Minibinder edits against a bacterial plasmid stabilization protein

The target is a plasmid stabilization protein from bacteria.

Target sequence: MIPYSFHPEAEAELVGAALFYESRMVGLGRAFATEVERTVSLIREHPDAGSPAGLPHRQMRVHRFPYSVVYRRDQESLLILAVAHQRRHPGYWRRRV

Starting binder sequence: MAELTPEQREKVKAIMRRVADNPDKYTQSELEQMFADVGIDDPWSAIEQVRSDFADDEDVIYKVVDVLAADELQ

Predicted complex (target, then binder):
Amino acid sequence: MIPYSFHPEAEAELVGAALFYESRMVGLGRAFATEVERTVSLIREHPDAGSPAGLPHRQMRVHRFPYSVVYRRDQESLLILAVAHQRRHPGYWRRRV
Amino acid sequence: MAELTPEQREKVKAIMRRVADNPDKYTQSELEQMFADVGIDDPWSAIEQVRSDFADDEDVIYKVVDVLAADELQ
């Protein structure tokens, strides 16, 4: 599968949301992290399957949770730019490099 | 939070099913008020107590959680 990395702010979004969910209900944060992991795996298998989010960015919805994984392809690798809650301002992550 | 009475447990489940049938209809504040109206001050604890009753219908949990967390994860 294509190599990938998380932007530090995307990793912080993943960890922060997972910690919030787990603090509210045992196992809910783990369920969130598992669904994000599944989404990243699908992106790695099918980099062009995500919806356009303004060139060169794409996004893929996380199953069961109101989030999308925002990513772009950098040559032969993927950069995960955001784990974005659906209510956040569209494109707030755009300046992430 | 104290253990829910059997009556409270059924009221919590009824709220959850109603919200899950149309989650876009409800805001976080409205859901919190629906719980408060039946004597529930901590909706998260109440949902945890009835969680096992939805083992065969987990999507109810996720839909209710989405509404309940709507303003907290932006």

All structures and binding outcomes here are computed predictions, not measurements.

1. For binding to the target, phenylalanine in place of the binder's Arg51 is predicted to be neutral. Both side chains reach from helix 3 to target Met25, but only arginine hydrogen-bonds to the backbone of target Val26. Met25 also trades contact with binder Trp44 for binder Glu48. The hydrogen bond seems dispensable or compensated, and Arg51 stays.

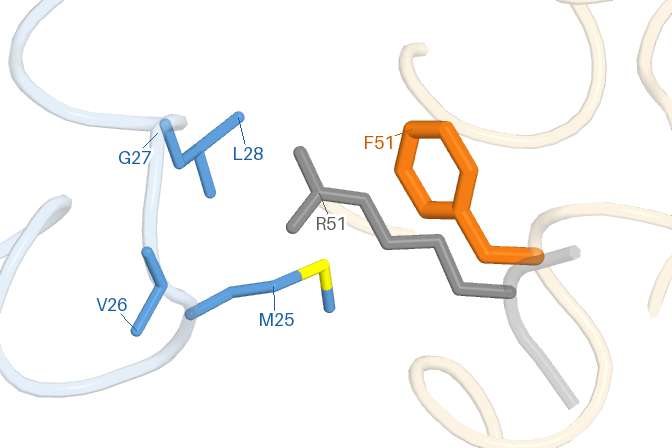
Phenylalanine (new, orange) in place of Arg51 (old, gray), with target Met25, Val26, Gly27 and Leu28 in blue. Only one of the repeated predictions is pictured each time, with dashes for its possible hydrogen bonds; the description keeps to bonds found in a majority of the models.

2. If we introduce glycine in place of Ala70, what we expect to see is steady binding. This helix 4 alanine only grazes target His85 and Arg87, so its methyl group probably contributes little. Binder Asp66 gains a salt bridge to Arg87, and target Met25 again swaps binder Trp44 for Glu48. The parent is unchanged.

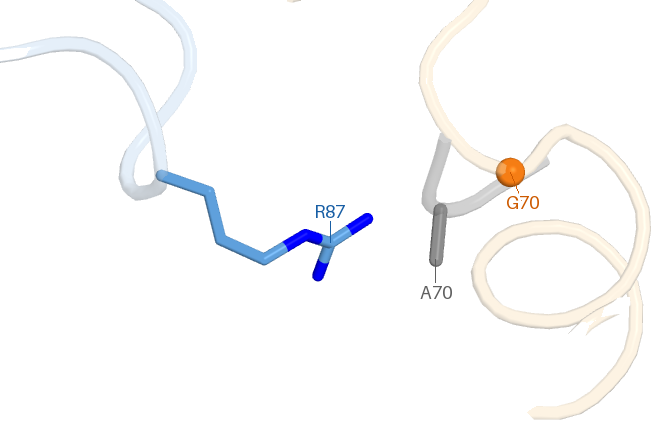
Glycine in place of Ala70, with target Arg87.

3. If the binder carries glutamine in place of Glu48, it is predicted to bind more strongly. Either residue sits on helix 3 at the fringe of target Met25 and Val26, so the contacts do not explain the gain. Removing a charge beside these nonpolar residues may help. This mutant becomes the parent.

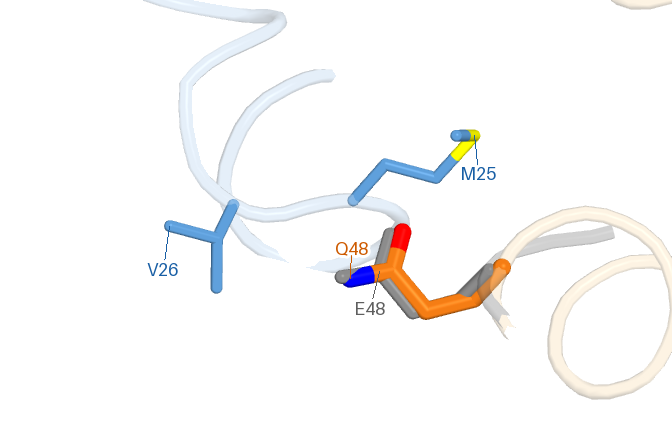
Glutamine in place of Glu48, with target Met25 and Val26.

4. The mutant has tyrosine in place of Gln74; modelled binding is preserved. The binder's last residue rests against target Arg87 as glutamine, and also reaches target His85 and Arg88 as tyrosine. Extra contact at a potentially mobile chain end appears to be worth little, and the edit is dropped.

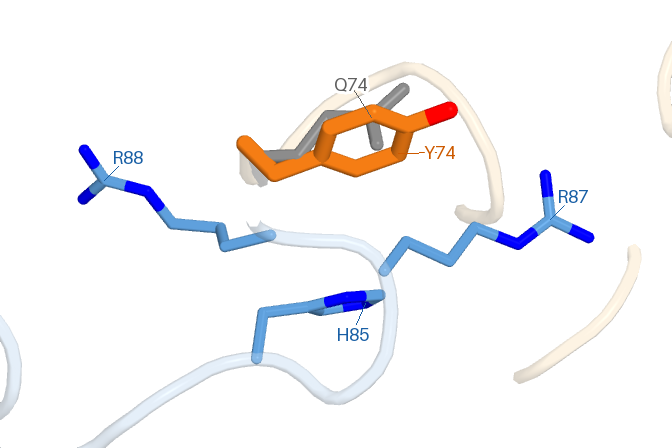
Tyrosine in place of Gln74, with target His85, Arg87 and Arg88.

5. For binding to the target, glutamine in place of Tyr62 is predicted to be highly detrimental. The helix 4 tyrosine lies against target Leu28, Arg64 and Phe65, whereas glutamine reaches only the last two. A flexible polar side chain probably covers this largely nonpolar patch less well than a broad ring. Tyr62 stays.

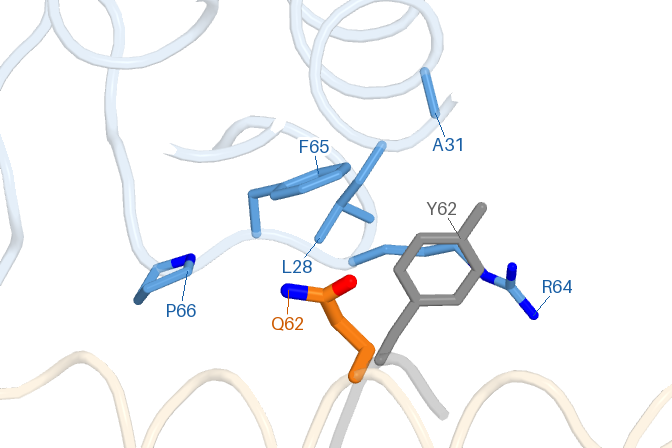
Glutamine in place of Tyr62, with target Leu28, Ala31, Arg64, Phe65 and Pro66.

6. If we introduce aspartate in place of Glu72, the prediction is tighter binding. The edit shortens a side chain in the binder's tail while keeping its charge and its contact with target Phe20. The backbone of binder Ala70 loses a hydrogen bond to target Arg87, so the contacts offer no clear reason for the improvement. Asp72 joins Gln48 in the parent.

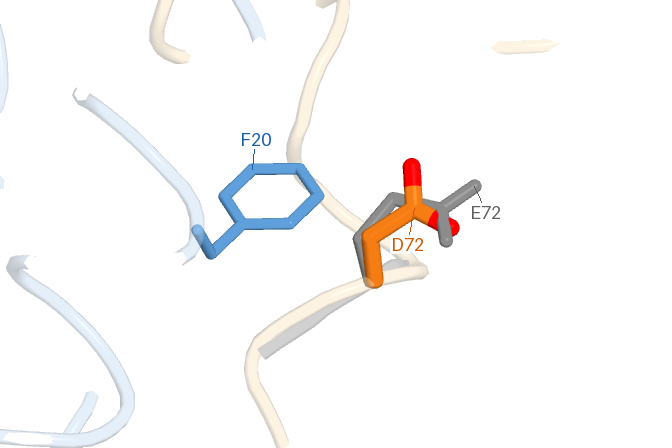
Aspartate in place of Glu72, with target Phe20.

7. If the binder carries serine in place of Asp71 and glutamate in place of Leu73, it is expected to bind far less strongly. Serine gives up the tail's salt bridge to target Arg87. Leucine nestles among target Ala17, Phe20, Tyr21 and Tyr67, but glutamate finds no lasting contact, and binder Trp44 loses target Met25. The missing bridge, a charge facing a hydrophobic patch, or both could be responsible. Neither edit is kept.

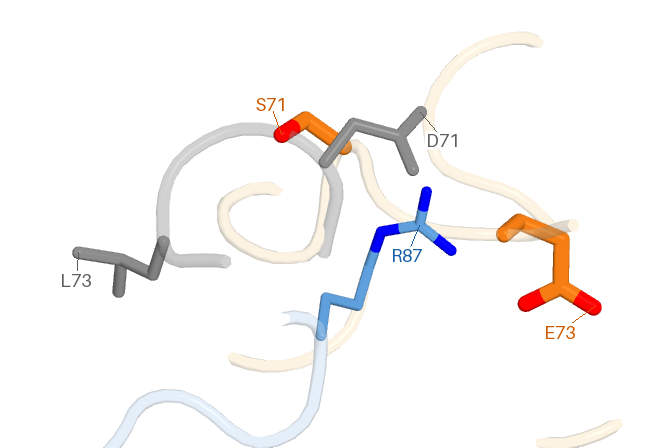
Serine in place of Asp71 and glutamate in place of Leu73, with target Arg87 and the old binder overlaid on the new pose.

8. The mutant has phenylalanine in place of Ile47; predicted binding is diminished. Both helix 3 residues touch target Met25, but with the ring present, nearby binder Trp44 no longer does. That contact also disappears in the neutral mutants 1 and 2, so an awkward fit of the larger side chain is the likelier cause. Ile47 stays.

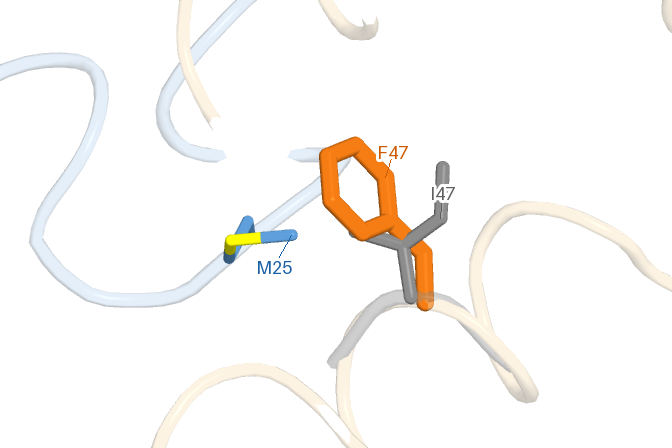
Phenylalanine in place of Ile47, with target Met25.

9. For binding to the target, tyrosine in place of Leu73 is computed to be neutral. Tyrosine abandons target Ala17, Phe20, Tyr21 and Tyr67 for target His85, while the backbone of binder Gln74 gains a hydrogen bond to target Arg88. The tail seems to have a second, comparable arrangement. The parent keeps leucine.

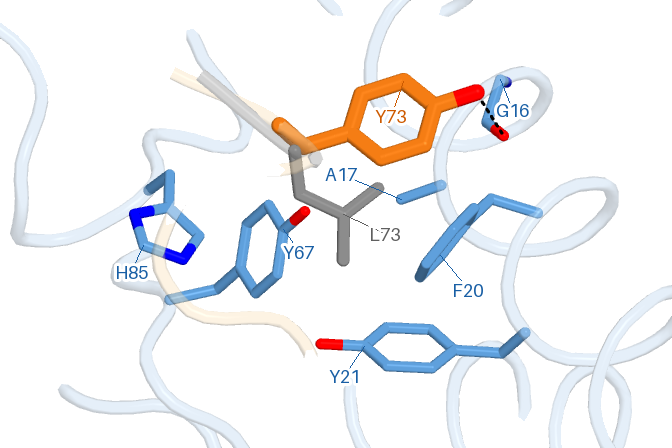
Tyrosine in place of Leu73, with target Ala17, Phe20, Tyr21, Tyr67 and His85.

10. If we introduce tyrosine in place of Ile47, what we expect to see is much looser binding. As with phenylalanine, the ring keeps contact with target Met25 while binder Trp44 loses it. The contacts do not distinguish the two rings, but a polar hydroxyl in nonpolar surroundings may add to the cost of bulk. The edit is dropped.

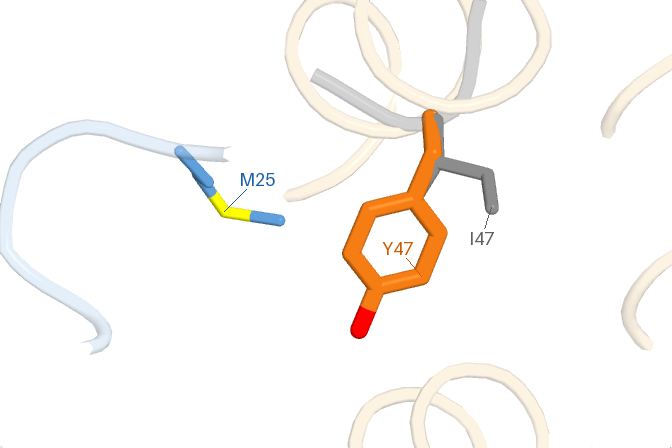
Tyrosine in place of Ile47, with target Met25.

11. If the binder carries aspartate in place of Glu58, it is predicted to bind about as strongly. Both acids form a salt bridge from helix 4 to target Arg64, suggesting that length matters little here. The backbone of binder Ala70 regains its hydrogen bond to target Arg87 without evident benefit. Glu58 stays.

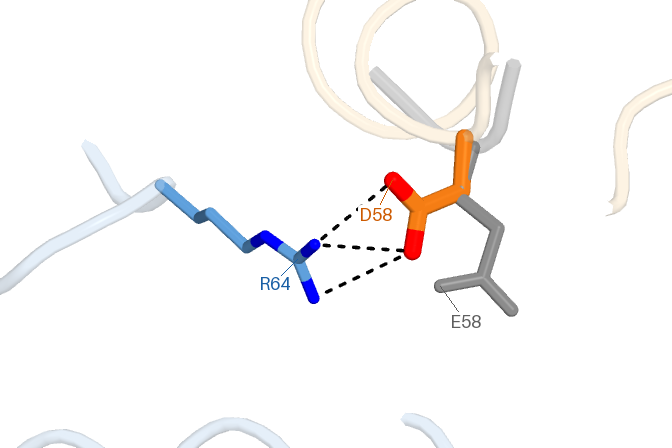
Aspartate in place of Glu58, with target Arg64.

12. The mutant has phenylalanine in place of Trp44; modelled binding is greatly diminished. In the parent, this helix 3 tryptophan leans on target Arg24 and Met25. The mutant cannot be placed reliably on the target, so its contacts are unknown. The larger indole may supply a surface that a phenyl ring cannot, and Trp44 is retained.

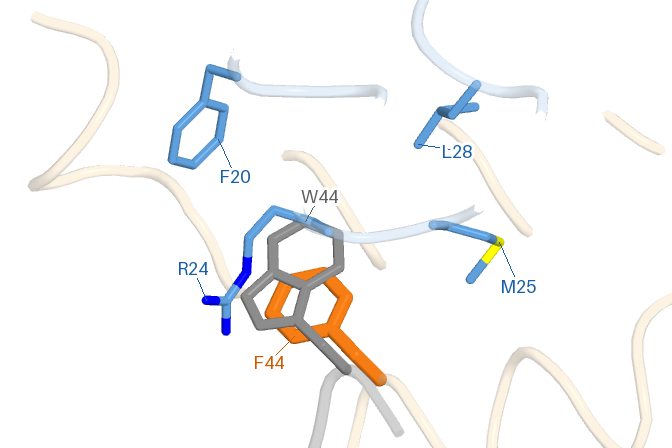
Phenylalanine in place of Trp44, with target Phe20, Arg24, Met25 and Leu28.

13. For binding to the target, isoleucine in place of Asp72 together with alanine in place of Leu73 is predicted to be neutral. Alanine leaves leucine's hydrophobic patch for target His85. Isoleucine covers target Ala17, Phe20 and Tyr21, where aspartate meets only Phe20, so it plausibly takes over much of leucine's role. The parent is unchanged.

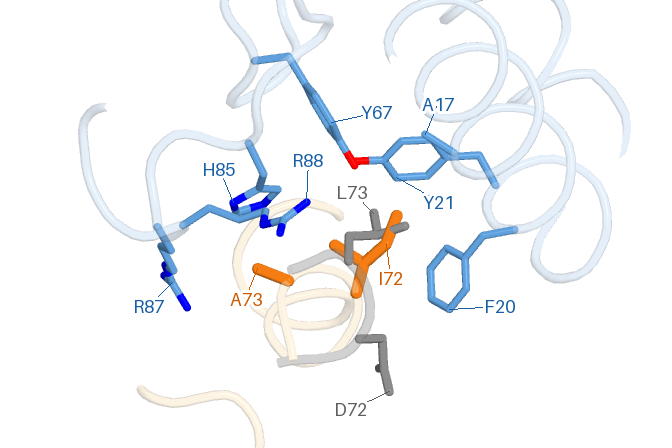
Isoleucine in place of Asp72 and alanine in place of Leu73, with target Ala17, Phe20, Tyr21, Tyr67 and His85.

14. If we introduce alanine in place of the binder's Asp21, the prediction is steady binding. Neither residue makes lasting contact with the target from helix 1, which probably explains why removing the charge matters so little. The edit is not carried forward.

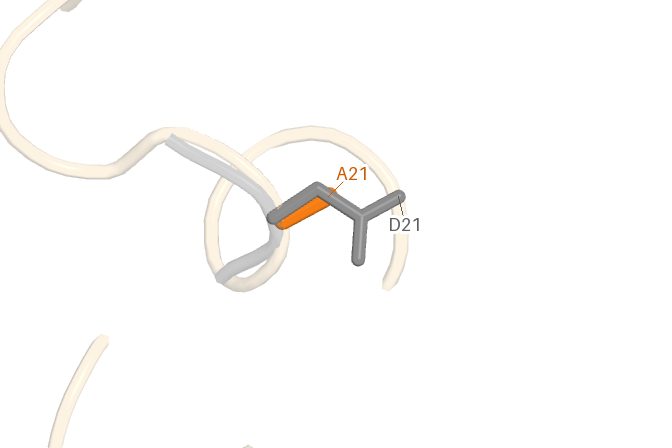
Alanine in place of binder Asp21, with no target residue near enough to draw.

15. If the binder carries isoleucine in place of Val65 and asparagine in place of Asp66, it is expected to bind more strongly. On helix 4, valine touches target Tyr21 and Leu28, and isoleucine only Leu28. Asparagine keeps aspartate's contact with target Pro66 and adds a hydrogen bond to the backbone of target Arg64; its amide can donate such a bond, as a carboxylate cannot. Binder Trp44 and Tyr62 lose target Met25 and Leu28, respectively. The new bond or the repacking may account for the gain, but neither edit is tested alone. Both enter the parent.

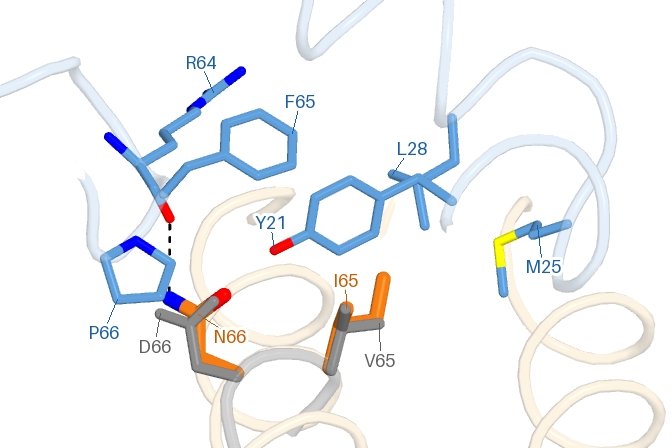
Isoleucine in place of Val65 and asparagine in place of Asp66, with target Tyr21, Leu28, Arg64 and Pro66.

16. The mutant has glutamine in place of Ala70; predicted binding is preserved. Where alanine only brushes target His85 and Arg87, glutamine lies along Arg87 and hydrogen-bonds to it. Binder Gln74 loses its own contact with that arginine, so the changes may cancel. Ala70 stays.

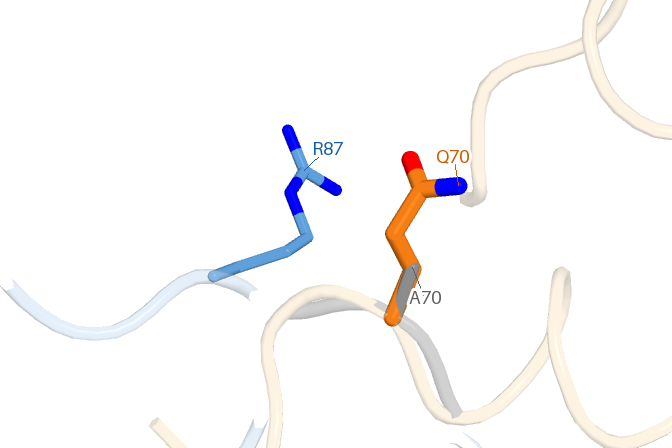
Glutamine in place of Ala70, with target Arg87.

The best design is mutant 15, with glutamine in place of Glu48, isoleucine in place of Val65, asparagine in place of Asp66 and aspartate in place of Glu72. It is predicted to bind far better than the starting binder, and its interface is modelled with confidence.

Final binder sequence: MAELTPEQREKVKAIMRRVADNPDKYTQSELEQMFADVGIDDPWSAIQQVRSDFADDEDVIYKVINVLAADDLQ

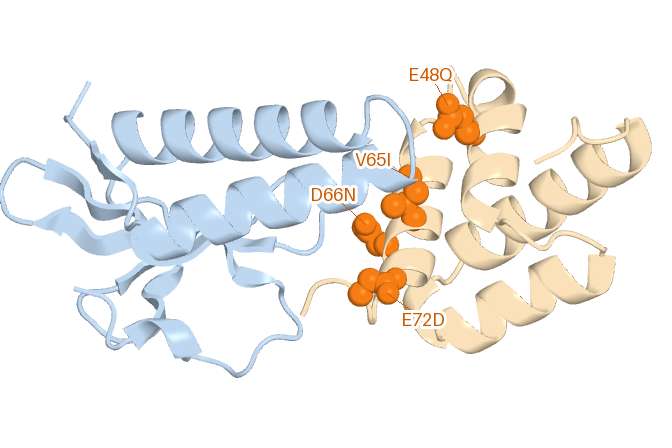
The final complex, with the target in pale blue, the binder in pale orange and side chains that differ from the start as orange spheres.

The predictions favor a binder anchored by Trp44 against target Arg24, Ile47 against target Met25, and Tyr62 against target Arg64 and Phe65. These positions appear to need a large indole, a compact aliphatic side chain and an aromatic ring, respectively. Nearby, uncharged glutamine is preferred to glutamate at binder position 48. Ile65 and Asn66 are favored as a pair, one touching target Leu28 and the other bonding to the backbone of target Arg64.

Around these anchors, the favored design keeps acids at binder positions 58 and 59 for target Arg64 and at 71 for target Arg87, though no mutant isolates the value of those charges. Its tail does better with aspartate than glutamate at 72, and sets Leu73 on the patch around target Phe20, with other nonpolar or aromatic arrangements doing about as well. Added contacts from binder positions 70 and 74 bring no predicted gain. The predictions argue against a smaller ring at 44, aromatic bulk at 47, glutamine at 62, and removing the acid at 71 while placing one at 73.